Student: The target is a bacterial DUF1465 family protein, with this sequence: MPDNIPTTADATLDRAYEEAMEMLIDARDFAKEQREASSQLESDQRLRLSQYTMQVTARLTQIMAWLMANKAVATGELPPETLADDTYALPETGSIAGEDAEWLEKEQADRDIIPDRLSNLMDRSRALYQRISRLDQQARKAG

The starting minibinder is: MTPEEFLRVLAEIVDPLSDQLTEEEKEAFRRPARRALRIKSLVGFPGDDGVERVVRRIAELAS

Structure prediction before any mutation:
């Protein structure tokens, strides 16, 4: 049955969900390939690459949890007051949000050892996180 | 596209790296893992044994 109601917000959430899932799958494949190929990096460099991989993963996990909760409310599976609980809010600060100057300096210093694929995931996940954070702030201000 | 698939992919990334996690990284996973568990419980997405192991594994990162 076709949906006659405009669902611009639903389409936005659906696109974000697809993008986040795509990035997570890519991160999983990258981490596996890196682990199998890593033999010449010093232990400190391996640790730092692992930290960046985990940061991407943490961002996507936060994004996906937010999207799942918001979609469940939109479909009527959860009551709207669920979203008022701050446990569903995205953190606006810190390294996850991409607002930590110390972390950003660390990223820039490590640019030479970060493979392009991981660098892309770091940038894309940060951008998506910030987009979802803006949607979260708008939703909370309206309520 | 399901929460189950998401949790499976997440576990495949986290499990090999779990002993390298900082406290900040562990906390970053605890919050969304608790949300996913809550959503799965409330919405009634039946998990297979694999999904339950993944969810338990992510929660253990908090320990």
């Amino acid at each position: 049955m076709p949906d006659n109601i405009p669902t611009t917000a639903d389409a936005t959430l659906d696109r974000a969900y697809e993008e986040a899932m795509e990035m997570l799958i890519d991160a999983r494949d990258f981490a596996k390939e890196q682990r199998e190929a890593s033999s010449q990096l010093e232990s400190d460099q391996r640790l730092r690459l692992s930290q960046y991989t985990m940061q991407v993963t943490a961002r996507l996990t936060q994004i996906m949890a937010w999207l799942m909760a918001n979609k469940a409310v939109a479909t009527g599976e959860l009551p709207p007051e669920t979203l008022a609980d701050d446990t569903y809010a995205l953190p606006e600060t810190g390294s996850i949000a991409g607002e930590d100057a110390e972390w950003l300096e660390k990223e820039q210093a490590d640019r030479d050892i970060i493979p392009d694929r991981l660098s892309n995931l770091m940038d894309r996940s940060r951008a998506l996180y910030q987009r979802i954070s803006r949607l979260d702030q708008q939703a909370r201000k309206a309520g | 596209m399901t929460p189950e698939e998401f949790l499976r992919v997440l576990a495949e990334i986290v499990d090999p790296l779990s002993d390298q996690l900082t406290e900040e990284e562990k906390e970053a996973f605890r919050r969304p893992a608790r949300r996913a568990l809550r959503i799965k419980s409330l919405v009634g997405f039946p998990g297979d044994d694999g999904v339950e192991r993944v969810v338990r594994r992510i929660a253990e990162l908090a320990s």

Tutor: All the structures and binding outcomes here are computed, not measured.

Student: What does p.Leu42Met do in the binder's second helix?

Tutor: The variant is expected to bind about equally well, so the starting sequence remains the working design. Methionine rests against target Leu78 just as leucine does, which suggests that either greasy side chain serves.

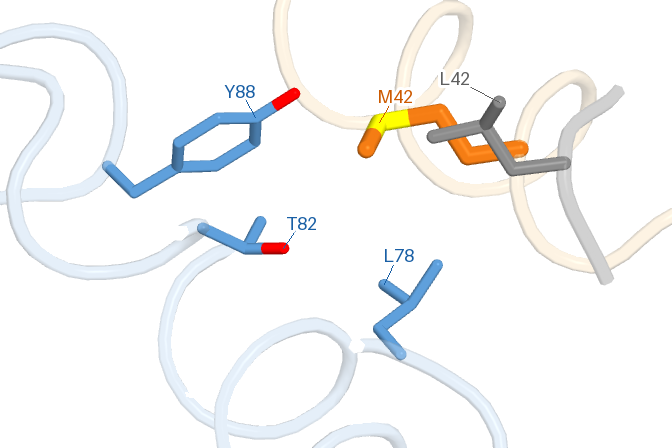
The p.Leu42Met replacement, with the old side chain gray, the new one orange, and target Leu78, Thr82 and Tyr88 blue. Throughout, dashed lines are the polar contacts of just the one model drawn; the discussion ignores those that don't recur across predictions.

Student: And p.Val9Phe with p.Glu12Ile, in the first helix?

Tutor: That is expected to be a weaker binder and is dropped. Binder Val9 lies against target Leu24, Ile25 and Arg28, and binder Glu12 forms a salt bridge with that arginine. Phenylalanine might crowd the site, and isoleucine cannot pair with a charge, but the variant's placement is too uncertain to confirm either idea.

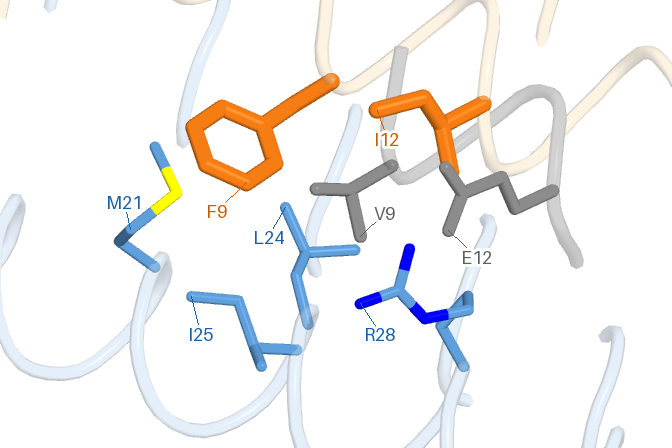
Replacements p.Val9Phe and p.Glu12Ile, with target Met21, Leu24, Ile25 and Arg28.

Student: How about p.Phe29Leu in the second helix?

Tutor: Predicted binding hardly moves, and Phe29 stays. Leucine reaches the same target residues, Met54, Thr57 and Ala58, so an aromatic ring seems dispensable here.

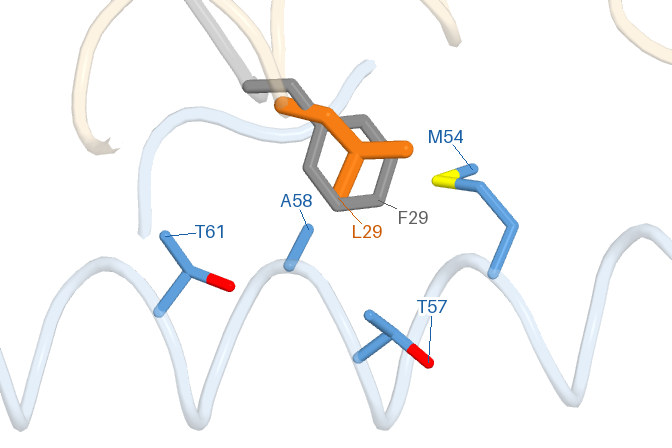
The p.Phe29Leu replacement beside target Met54, Thr57, Ala58 and Thr61.

Student: What about p.Leu21Val, in the loop between the helices?

Tutor: A comparable binder is expected, and Leu21 is retained. Leucine touches target Met54. Whether the shorter valine does is unclear, because the variant cannot be placed reliably.

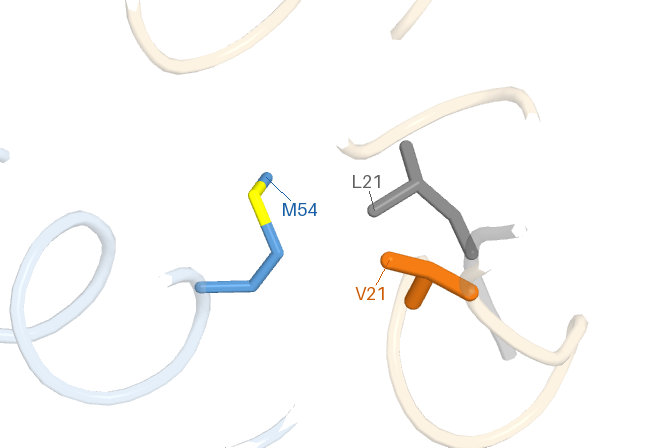
The p.Leu21Val variant laid onto the working design's pose, with target Met54.

Student: And p.Val9Ile in the first helix?

Tutor: It is expected to be neither stronger nor weaker, so valine stays. Isoleucine keeps target Leu24 and Arg28 but loses target Ile25; its extra carbon brings no apparent benefit.

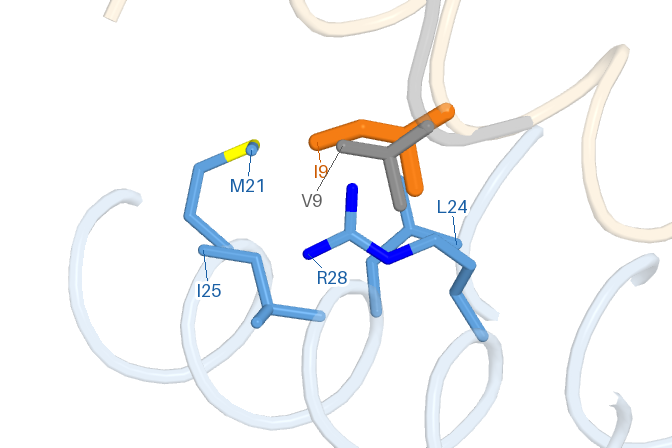
The p.Val9Ile replacement among target Met21, Leu24, Ile25 and Arg28.

Student: What happens with p.Arg31Val and p.Arg35Lys in the second helix?

Tutor: Expected binding is much the same, and neither is adopted. Binder position 31 only grazes the target with either residue. At binder position 35, lysine preserves the positive charge and the contacts with target Ala65, Thr87 and Tyr88. It adds hydrogen bonds to target Gln62 and the Ala89 backbone, without any net gain for the pair.

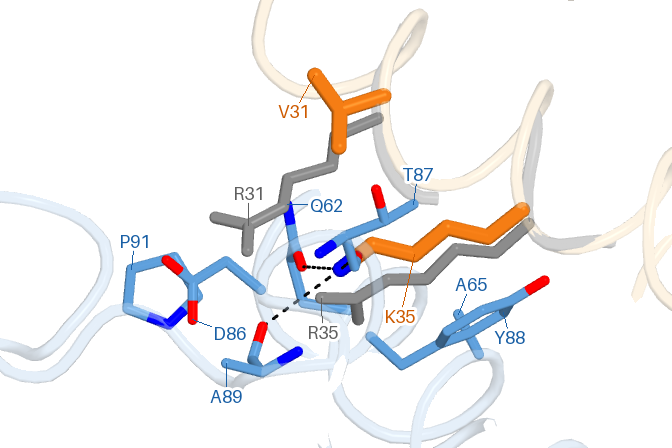
Replacements p.Arg31Val and p.Arg35Lys near target Gln62, Ala65, Thr87, Tyr88 and Ala89.

Student: And p.Leu17Ile in the first helix with p.Glu24Trp in the second?

Tutor: The predictions show no real difference, so the working design stands. Binder Leu17 meets target Ser50 and Met54, whereas isoleucine keeps only Met54. Tryptophan, for all its surface, merely brushes target Ser95, as the glutamate does.

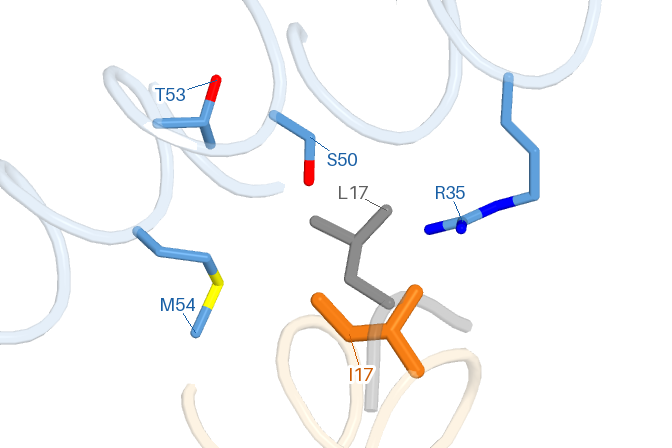
The p.Leu17Ile replacement with target Arg35, Ser50, Thr53 and Met54.

Student: How do p.Phe29Ile and p.Arg35Met fare together?

Tutor: They are expected to give a similar binder and are not kept. Isoleucine largely withdraws from the target patch of Met54, Thr57 and Ala58. Methionine gives up arginine's hydrogen bond to the target Thr87 backbone but lies against target Ala65, Ala69 and Tyr88. The effects could be small or could offset each other.

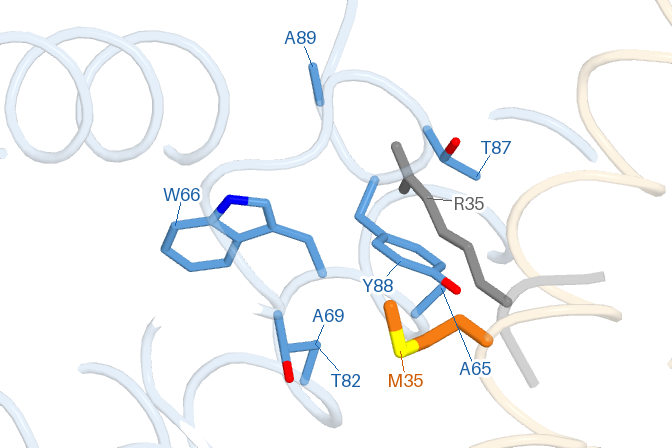
The p.Arg35Met replacement beside target Ala65, Ala69, Thr87 and Tyr88.

Student: What if p.Val9Ile comes with p.Leu42Asn?

Tutor: Modelled binding stays level, and neither carries forward. Isoleucine again keeps target Leu24 and Arg28 while losing Ile25. The polar asparagine still touches target Leu78, suggesting that binder position 42 need not be hydrophobic.

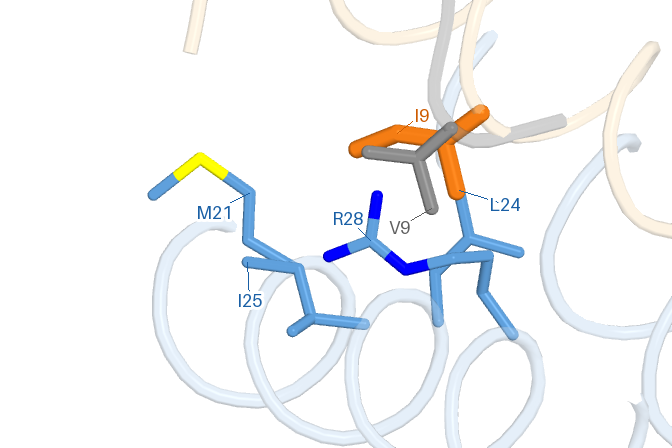
The p.Val9Ile replacement in this pair, with target Met21, Leu24, Ile25 and Arg28.

Student: What does p.Thr2Asn do in the binder's N-terminal loop?

Tutor: This variant is expected to be a stronger binder and becomes the working design. Threonine scarcely reaches target Tyr17, while Asn2 takes over the backbone hydrogen bond to it from binder Met1. That methionine now settles against target Leu13, Leu67 and Lys71, so the benefit may come from a better-seated terminus.

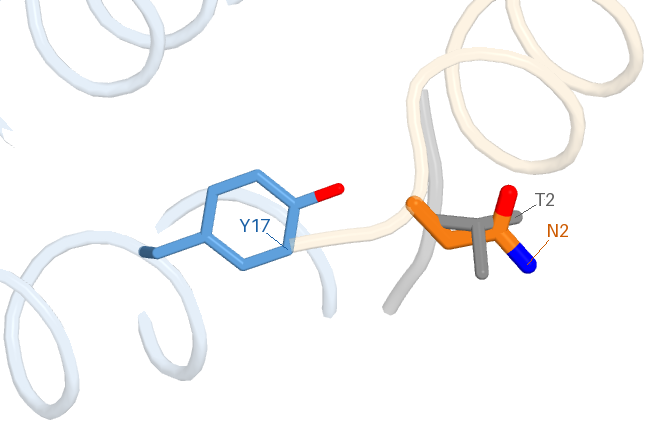
The p.Thr2Asn replacement next to target Tyr17.

Student: And p.Arg38Lys in the second helix?

Tutor: No appreciable change in binding is expected, so Arg38 remains. In this working design it only skims target Asp85, Thr87 and Tyr88. Lysine carries the same charge and has just a glancing contact with Tyr88.

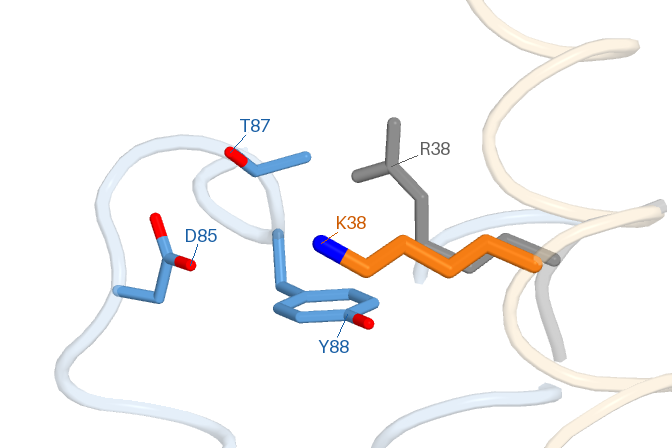
The p.Arg38Lys replacement with target Asp85, Thr87 and Tyr88.

Student: What about p.Glu25Met, early in that helix?

Tutor: A stronger binder is expected, and Met25 joins the working design. Glutamate leans on target Ile96, whereas methionine lies along target Ser50 and Gln51. Its flexible, nonpolar chain may fit that helical surface better. Contacts also shift farther away: binder Pro32 gains target Ala58 and binder Ile39 gains target Ala65, while binder Val43 leaves target Glu77 and Leu78.

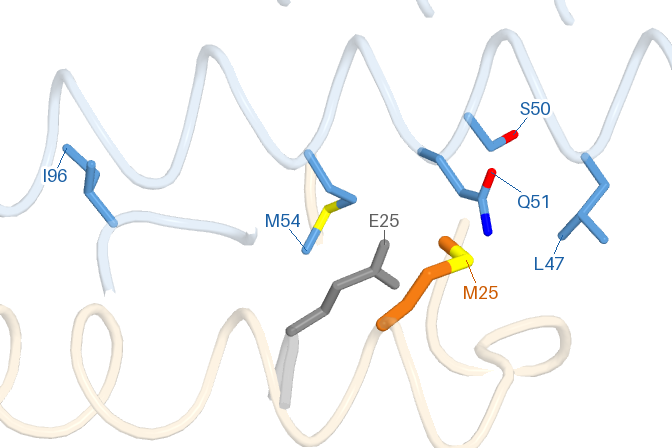
The p.Glu25Met replacement near target Leu47, Ser50, Gln51, Met54 and Ile96.

Student: And p.Pro16Leu in the first helix with p.Arg35Ala in the second?

Tutor: Together they are expected to make a stronger binder, so both are kept. Binder Pro16 touches target Arg35; leucine forms a backbone hydrogen bond with it and reaches target Ala31 and Lys32. Binder Asp19 also gains a salt bridge to that target arginine. Meanwhile, alanine at binder position 35 surrenders the packing against target Ala65 and Tyr88 and the hydrogen bonds to the target's Thr87 and Ala89 backbone. Leucine generally suits a helix better than proline, but neither replacement can be credited separately.

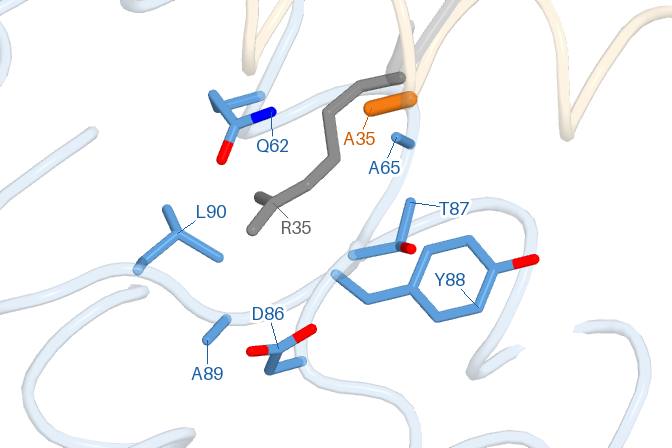
The p.Arg35Ala replacement with target Gln62, Ala65, Thr87, Tyr88 and Ala89.

Student: What does p.Ala35Glu do from there?

Tutor: It is expected to be a weaker binder, and alanine stays. Glutamate presses against target Ala65, Thr87 and Tyr88, where alanine makes little contact, but binder Arg38 loses a salt bridge to target Asp85. A negative charge may be unwelcome near the target loop carrying Asp85 and Asp86.

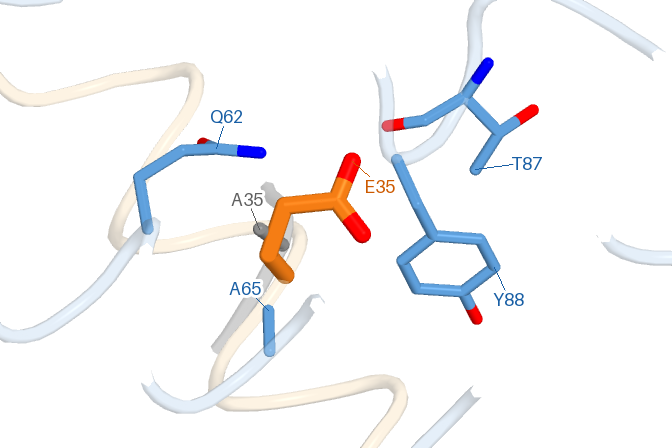
The p.Ala35Glu replacement beside target Gln62, Ala65, Thr87 and Tyr88.

Student: How about p.Ile39Leu with p.Leu42Glu, farther along the second helix?

Tutor: The expectation is a stronger binder, and both enter the working design. Binder Leu39 keeps target Met68, lets go of target Ala65 and adds a backbone hydrogen bond with target Tyr88. Binder Glu42 maintains the contact with target Leu78 and also hydrogen-bonds to Tyr88. Engaging that tyrosine plausibly helps, though each replacement's share is unknown.

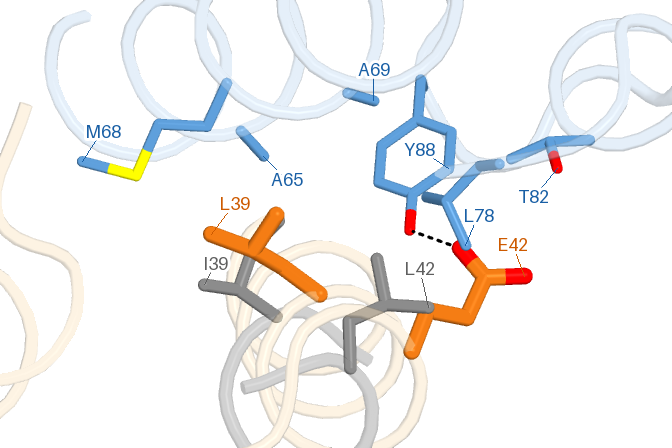
Replacements p.Ile39Leu and p.Leu42Glu among target Ala65, Met68, Leu78 and Tyr88.

Student: What if p.Met25Glu and p.Glu42Leu restore those starting residues?

Tutor: A weaker binder is expected, so Met25 and Glu42 remain. Glutamate at binder position 25 keeps target Gln51 but loses Ser50. Leucine at 42 still meets target Leu78, but its side chain cannot hydrogen-bond to target Tyr88. Either loss could contribute.

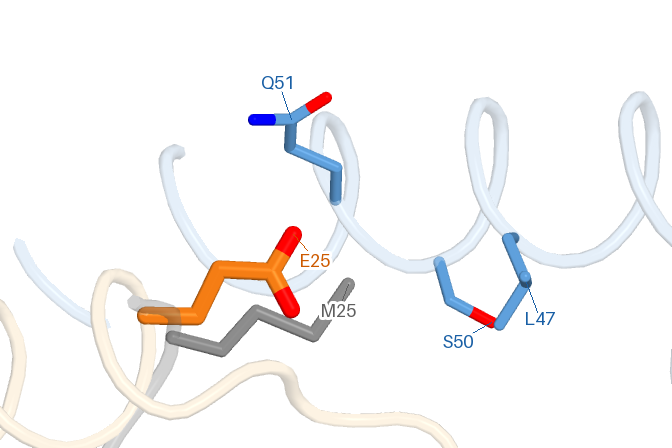
The p.Met25Glu replacement with target Leu47, Ser50 and Gln51.

Student: And p.Ala35Asn on its own?

Tutor: That variant is expected to be a far weaker binder and is discarded. Unlike alanine, asparagine hydrogen-bonds to target Gln62 and the Thr87 backbone and sits against target Tyr88. However, binder Met25 loses target Ser50, and binder Arg31 trades its packing against target Pro91 and Ile96 for hydrogen bonds to the target backbone. The new polar contacts may not repay that rearrangement, though the contacts do not fully explain so large a drop.

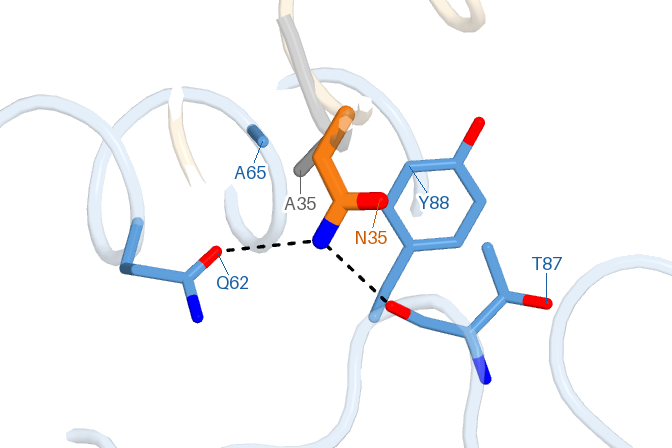
The p.Ala35Asn replacement near target Gln62, Ala65, Thr87 and Tyr88.

Student: What about p.Met25Asp with p.Ala28Pro in the second helix?

Tutor: Predicted binding is about even, leaving the working design unchanged. Aspartate loses target Ser50 but hydrogen-bonds to target Gln51, and binder Leu21 gains contact with both, perhaps compensating. Proline, like alanine, only grazes target Ala58 and Ile96. An acidic residue at binder position 25 thus seems tolerable in this combination.

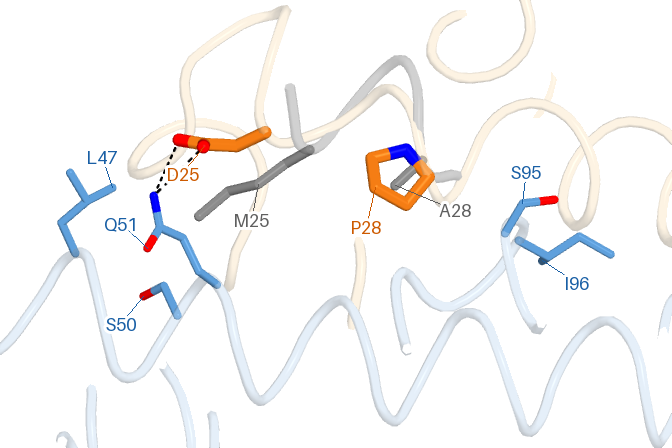
Replacements p.Met25Asp and p.Ala28Pro with target Leu47, Ser50, Gln51, Ser95 and Ile96.

Student: And p.Gln20Glu in the connecting loop?

Tutor: It is expected to be an equivalent binder, so Gln20 stays. Glutamate preserves the hydrogen bond to target Ser50 and adds a salt bridge to target Arg46. The cost of drawing those charges out of water may cancel their attraction.

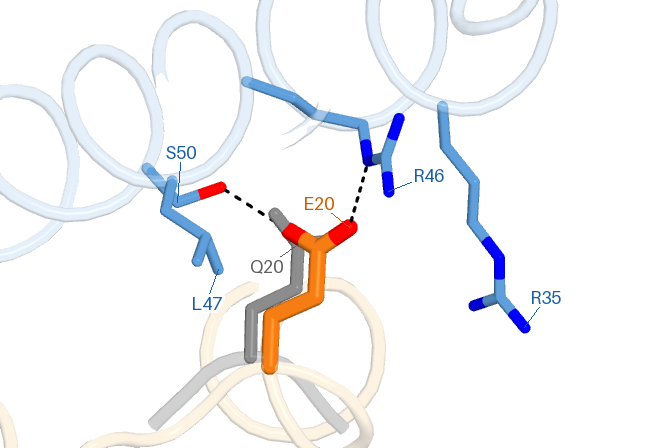
The p.Gln20Glu replacement beside target Arg35, Arg46, Leu47 and Ser50.

Student: Which design comes out best overall?

Tutor: The one carrying p.Thr2Asn, p.Pro16Leu, p.Glu25Met, p.Arg35Ala, p.Ile39Leu and p.Leu42Glu. It is expected to be a far stronger binder than the start, and its interface is predicted with confidence. Its sequence is: MNPEEFLRVLAEIVDLLSDQLTEEMKEAFRRPARAALRLKSEVGFPGDDGVERVVRRIAELAS

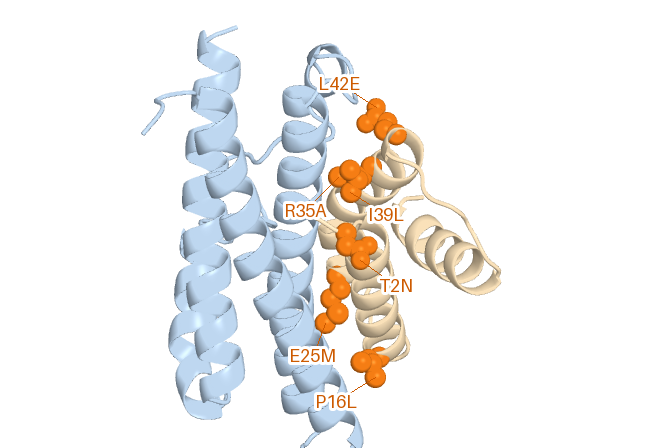
The whole final complex, with the target pale blue, the binder pale orange and the side chains that differ from the start as orange spheres.

Student: So what does this target want from a binder?

Tutor: The predictions favor a nonpolar face against the target's helices. Binder Phe6, Val9 and Ile13 gather around target Leu24, binder Leu17, Leu21 and Phe29 around target Met54, and binder Met1, Pro3 and Leu39 around target Met68. Similar hydrophobic residues appear interchangeable at binder positions 9 and 29.

Polar partners surround that face: binder Glu12, Asp19 and Arg38 pair with target Arg28, Arg35 and Asp85, respectively. Asparagine at binder position 2 and methionine at 25 are each favored individually. Binder Leu16 with Ala35, and Leu39 with Glu42, are supported as pairs, the latter hydrogen-bonding to target Tyr88.

The predictions disfavor binder Phe9 combined with Ile12, and the joint return to Glu25 and Leu42. At binder position 35 they prefer alanine to glutamate and especially to asparagine, even though both of those touch the target more. An added hydrogen bond or salt bridge is therefore best judged alongside what the rest of the interface gives up.